# Reading a nanobody interface on a peptidase M15A domain

The surface covered here belongs to a peptidase M15A C-terminal domain-containing protein. It combines a glutamate-bearing helix, the leucine-rich end of another helix, and neighboring polar loops.

Target sequence: MKKYKNFKSSEFDSPDLPGSGENMKDEFMELLQEARNIAGVPFRITSGFRTQAYHDDLSRRGYKTSKSRSAHQDGYAADIHCSDTKTRWIMINAFLLAGFNRIGIGTNFIHIDNAPNKTENRIWTY

Starting nanobody: QVQLVESGGGLVQVGGSLRLSCVVSGSISKLNNMGWYRQAPGKRREMVADILMGIYPVYAGSVKGRFTISRDNAKKTSYLQMNNVKPEDTGVYYCRLPSRGLYWGQGTQVTVSS

Backbone model:
Amino acid sequence: MKKYKNFKSSEFDSPDLPGSGENMKDEFMELLQEARNIAGVPFRITSGFRTQAYHDDLSRRGYKTSKSRSAHQDGYAADIHCSDTKTRWIMINAFLLAGFNRIGIGTNFIHIDNAPNKTENRIWTY
Amino acid sequence: QVQLVESGGGLVQVGGSLRLSCVVSGSISKLNNMGWYRQAPGKRREMVADILMGIYPVYAGSVKGRFTISRDNAKKTSYLQMNNVKPEDTGVYYCRLPSRGLYWGQGTQVTVSS
Repeated sequence: MKKYKNFKSSEFDSPDLPGSGENMKDEFMELLQEARNIAGVPFRITSGFRTQAYHDDLSRRGYKTSKSRSAHQDGYAADIHCSDTKTRWIMINAFLLAGFNRIGIGTNFIHIDNAPNKTENRIWTY
Repeated sequence: QVQLVESGGGLVQVGGSLRLSCVVSGSISKLNNMGWYRQAPGKRREMVADILMGIYPVYAGSVKGRFTISRDNAKKTSYLQMNNVKPEDTGVYYCRLPSRGLYWGQGTQVTVSS
């Protein structure tokens, strides 16, 4: 993973594997940094890279592990904290302008990914 | 390797028109958010026009109604039609392609003279 102005690799670590945030793909991180530049607000990463073990643990704990969440295992996805309507609009606008075409909207987060093997131009809710 | 090459820049009179082109070469099949940005002297690079998700044209407020973005997917080419240009439209115009990474063209100069 390259160095980025507003992101350290440790912010993207799988909780079970310190240092694993280095597995984030630069094809994703370049767009994320562009989105951060457009948005002009801090991005708090609530999930980045996921090991298979951690992904399986989320499923066991009852979290939805859709195909969009599997992009986390390849380093093409992040979940960003977002719980208010103004910030949500700012972030979605920035993600779209940065070129993210896969966006999942949760109550207190937004998922984005650019996984090369998934259907593009999708916005969904959790 | 993906390359973006702008053309069509130059000198244009206030109120005149100019058409910019950007051709993508290399291993890329999707032109989703292929858009146009500009940088005036001493200013930050700013969005001029984009096609969100490959479908929805969006424009900076300062160019709405005067500029039109379009593309030819078969030719992997984006166009920016600039009509009724103003002095504040002077700058270097870049095409941008977010795909597997973020790609920029080299830029083409547009100069609006009175």

Structures and outcomes are all computed, so each verdict reflects a prediction and no measured affinity. Numbering runs sequentially along each chain, without an antibody scheme. Each variant is built on and compared with the baseline, the best design so far.

The binder starts with CDR1 against target E120 and L96, CDR2 against L96, L97 and N121, and CDR3 reaching the helix that carries E30 and E34.

## CDR1 and CDR3

What do L31Y and N32Q do in CDR1, where binder L31 has no steady contact and N32 only grazes target N101, E120 and N121?

Result: A predicted gain, and this becomes the baseline. The pose shifts, Q32 hydrogen-bonds to target N101, and Y31 brushes N121, while binder K30 loses its salt bridge to E120. Glutamine's extra reach may help, but the two replacements cannot be separated.

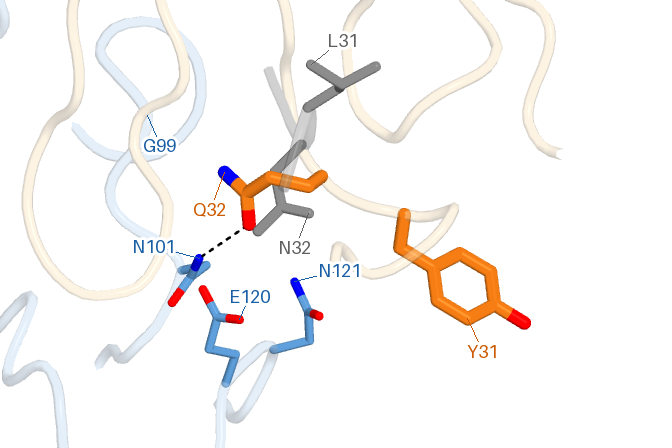
N32Q and L31Y near target N101, E120 and N121, with old side chains gray, new ones orange and target residues blue. Dashes in these pictures mark polar contacts in a single prediction; the text counts only contacts that most of the models share.

In CDR3, P98 rests on target L31 and G99, while R100 contacts P116 and forms a salt bridge with E120. How do P98Q and R100W fare?

Result: The variant underperforms badly in silico, with no reliable pose. Tryptophan cannot keep the salt bridge, and glutamine may be too long and polar for proline's place.

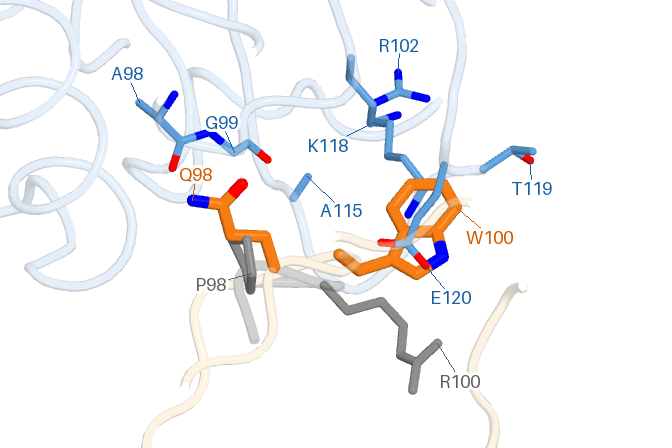
R100W and P98Q overlaid on the earlier pose, near target A98, G99 and E120.

Binder R96 pairs with target E34 and hydrogen-bonds to the A98 backbone, and S99 hydrogen-bonds to E120. What follows from R96H with S99K?

Result: A large predicted loss, with placement uncertain. Histidine is shorter and mostly neutral, so it probably cannot replace arginine at E34, though the lysine may also contribute.

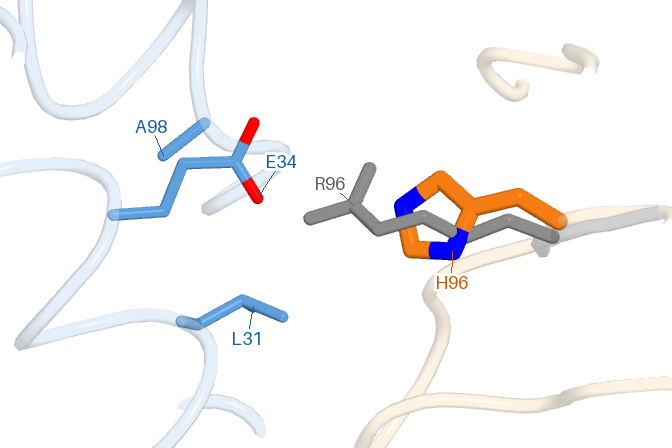
R96H overlaid on the earlier pose, near target L31, E34 and A98.

What if S99G alone removes the hydroxyl that bonds to target E120?

Result: It is inferior by the score. The glycine makes only glancing contacts, and binder Q32 and R100 lose hydrogen bonds to target N101 and E120. Serine seems to support this pose's polar network.

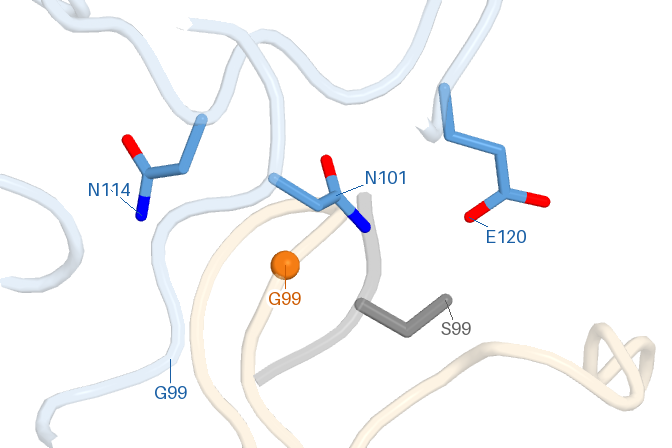
S99G near target G99, N101, N114 and E120.

Binder R100 engages target P116 and E120, and L102 lies against E27, E30 and L31. How do R100K and L102K compare?

Result: The pair is expected to reduce affinity sharply, and no dependable pose emerges. Despite the acidic neighbors, lysine may reproduce neither arginine's hydrogen bonding nor leucine's packing.

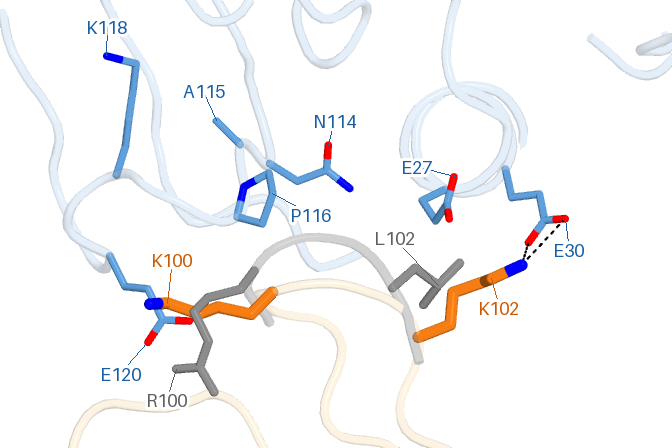
R100K and L102K near target E27, E30, P116 and E120.

## CDR2 and the contacts along the helices

In CDR2, M53 has no steady contact in this baseline, while S99 still bonds to target E120. What happens with M53G and S99G together?

Result: This variant outperforms the baseline in silico and replaces it. In a shifted pose, the backbones of binder G53, G99 and Y31 hydrogen-bond to target N121, N114 and N101 respectively. Since S99G alone scores worse, M53G appears to make the difference, perhaps by letting the loop settle closer.

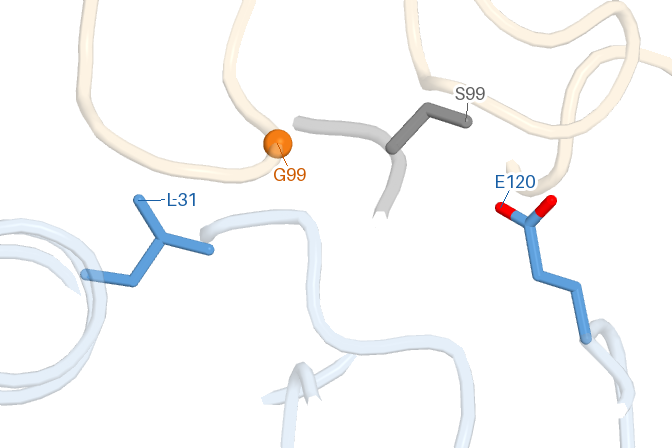
S99G near target L31 and E120.

Binder S29 now hydrogen-bonds to target E120, and R96 bonds to E34 and the L97 backbone. What is the effect of S29N with R96W?

Result: It is far inferior by the score and cannot be placed reliably. Losing arginine's charge beside E34 is again a plausible cause, although S29N is not tested separately.

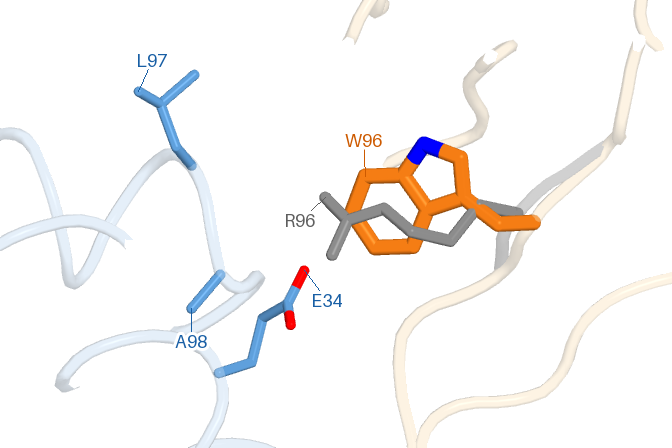
R96W overlaid on the earlier pose, near target E34, L97 and A98.

Binder L52 sits against target L97. How does the aromatic replacement L52F fare?

Result: A large predicted loss. F52 contacts both target L96 and L97, but the backbone bonds from binder Y31 to N101 and G53 to N121 disappear. The ring may hold neighboring loops away from their partners.

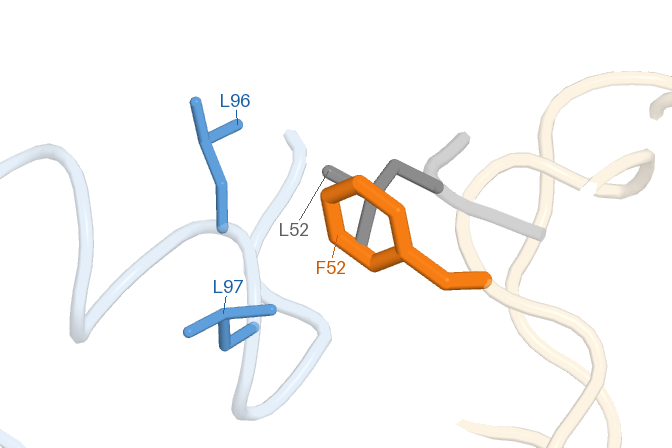
L52F beside target L96 and L97.

Binder L102 lies on target E34, with its backbone bonded to E30. What does L102H do?

Result: It underperforms heavily in silico, leaving no trustworthy pose. A flat, polar ring probably fits the helix less well than leucine's branched hydrocarbon.

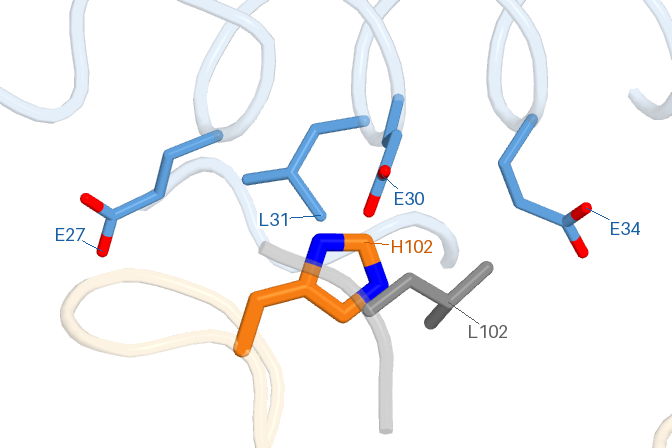
L102H near target E27, E30, L31 and E34.

What about G53F with L102F, at the binder positions whose backbones bond to target N121 and E30?

Result: Predicted affinity drops steeply, and the pose is unresolved. Phenylalanine keeps position 102 hydrophobic, but either ring could crowd a backbone contact.

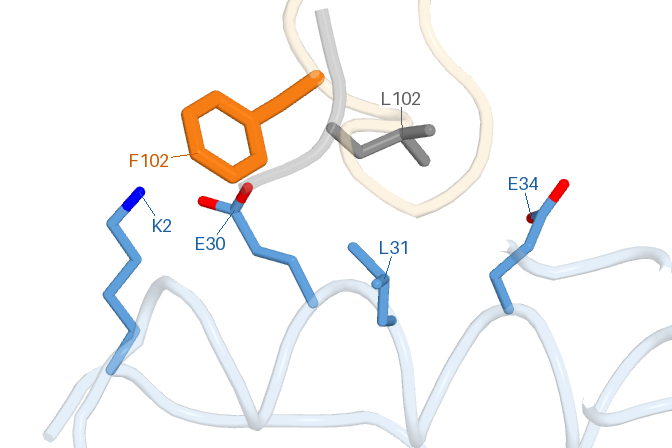
L102F overlaid on the earlier pose, near target E30, L31 and E34.

Binder G53 bonds to target N121, and R100 now contacts E27 and P116. How do the conservative replacements G53A and R100K perform?

Result: The variant is much inferior by the score. A53 has no steady contact, K100 lies against target P116 and E120, and binder Y31 loses its bond to N101. Even a methyl group at 53 may disturb this pose, though lysine could share the blame.

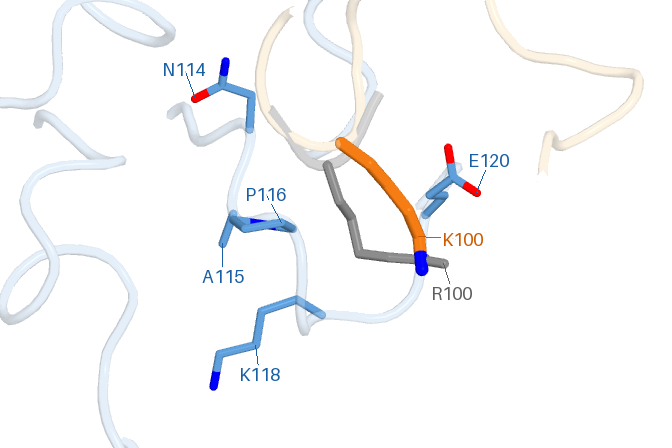
R100K near target P116 and E120, with the old binder overlaid on the new pose.

Do G53N and L102D suit the sites facing target N121 and the E30–E34 stretch?

Result: A large predicted loss, without a credible pose. Aspartate brings negative charge to an acidic helix, and asparagine adds bulk at 53; either could be responsible.

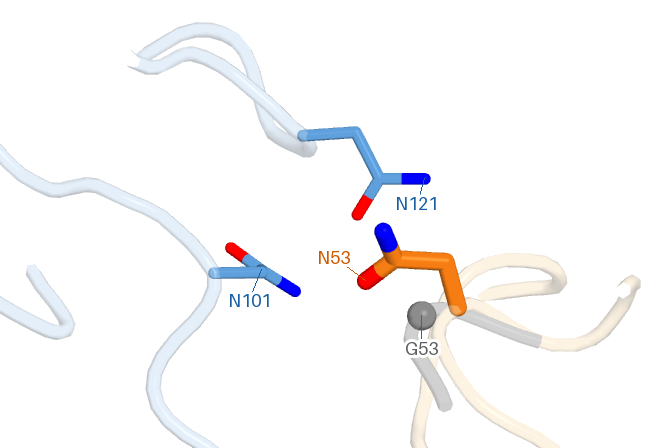
G53N overlaid on the earlier pose, near target N101 and N121.

## Loop contacts across the three CDRs

In CDR1, N33 hydrogen-bonds to the backbone of target L96. What comes of N33V?

Result: This single replacement is expected to reduce affinity greatly, and placement becomes uncertain. Valine's side chain cannot hydrogen-bond, which likely leaves the target backbone without its partner.

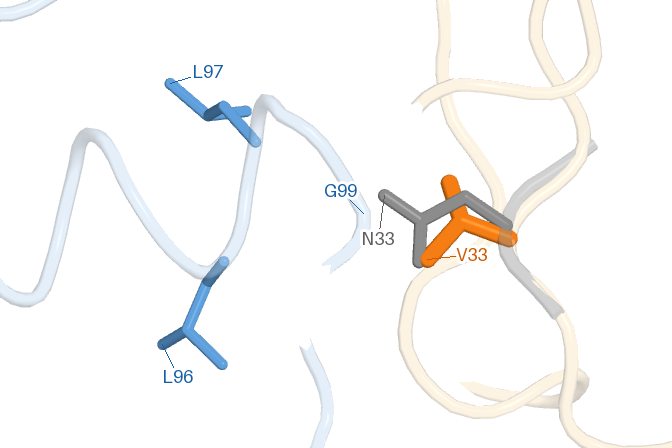
N33V overlaid on the earlier pose, near target L96, L97 and G99.

How does G53L behave alone, at the backbone contact with target N121?

Result: It underperforms by a wide margin in silico. The pose shifts, L53 finds no steady partner, and binder S29 and Y31 lose their bonds to target E120 and N101. This supports the inference that the baseline pose leaves little room at 53.

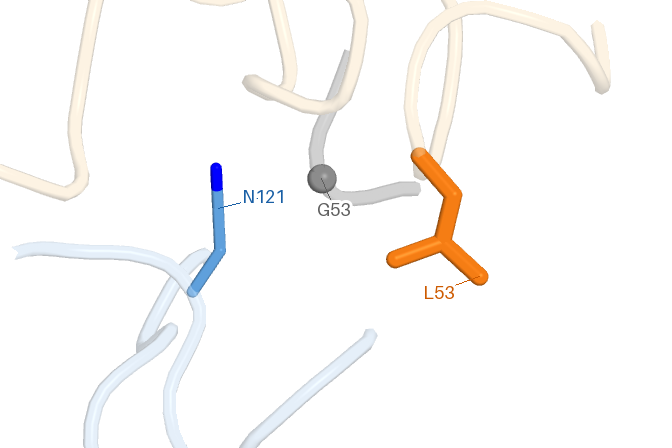
G53L beside target N121.

Binder I55 skims target N121, and binder G99 bonds through its backbone to N114. What do I55W and G99W bring?

Result: A predicted loss. The tryptophans only graze target N121 and E120, while the N114 bond, the salt bridge from binder R96 to E34, and the bond from binder G101 to E27 vanish. The added bulk may displace CDR3.

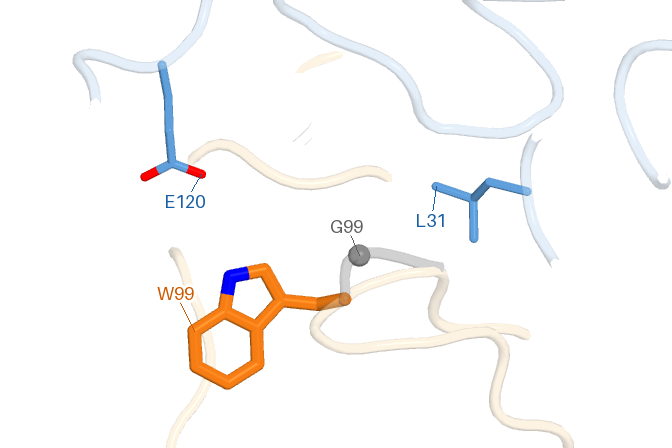
G99W near target L31 and E120.

Binder P98 rests on target L31, A98 and G99. What is the effect of P98A?

Result: It is superior by the score and becomes the baseline. Alanine touches the same residues only lightly, while binder R100 trades contacts with target E27 and P116 for a salt bridge to E120. Removing proline's ring may free the loop to reposition arginine.

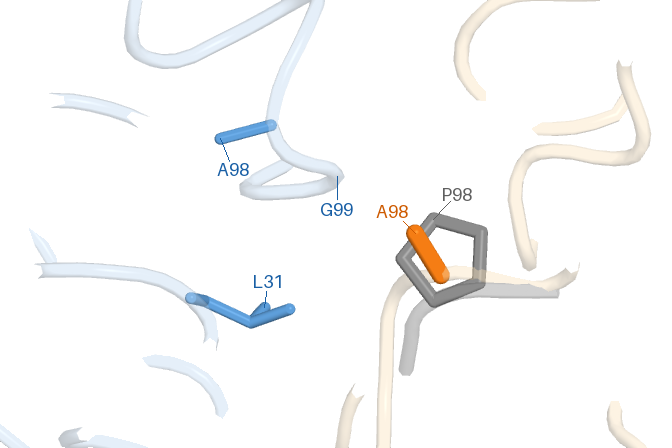
P98A near target L31, A98 and G99.

## The whole interface

The best design carries L31Y, N32Q, M53G, P98A and S99G. It is far superior to the start by the score, with a confidently predicted interface.

Final sequence: QVQLVESGGGLVQVGGSLRLSCVVSGSISKYQNMGWYRQAPGKRREMVADILGGIYPVYAGSVKGRFTISRDNAKKTSYLQMNNVKPEDTGVYYCRLAGRGLYWGQGTQVTVSS

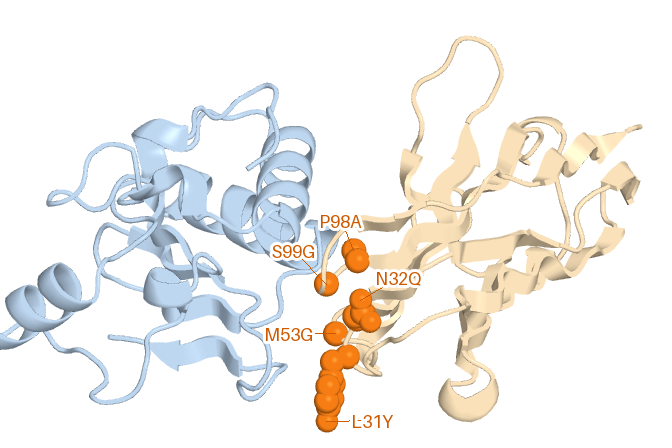
The final complex, with the target pale blue, the binder pale orange and changed side chains as orange spheres.

The predictions favor a binder that pairs with the target's glutamates and approaches its loops closely. Binder R96 and R100 form salt bridges with target E34 and E120, although both are replaced only alongside other changes. Single replacements support keeping N33 for the target L96 backbone, L52 for the L96–L97 patch, and L102 for the acidic helix.

Small residues are favored at binder positions 53, 98 and, together with G53, 99. The backbones of binder G53, G99 and G101 bond to target N121, N114 and E27. In CDR1, S29 bonds to target E120, while Y31 packs against E120 and N121 and bonds through its backbone to N101.

The predictions argue against adding a side chain at 53, enlarging L52, removing the polar group at 33, putting rings or charges at 102, and giving up either arginine.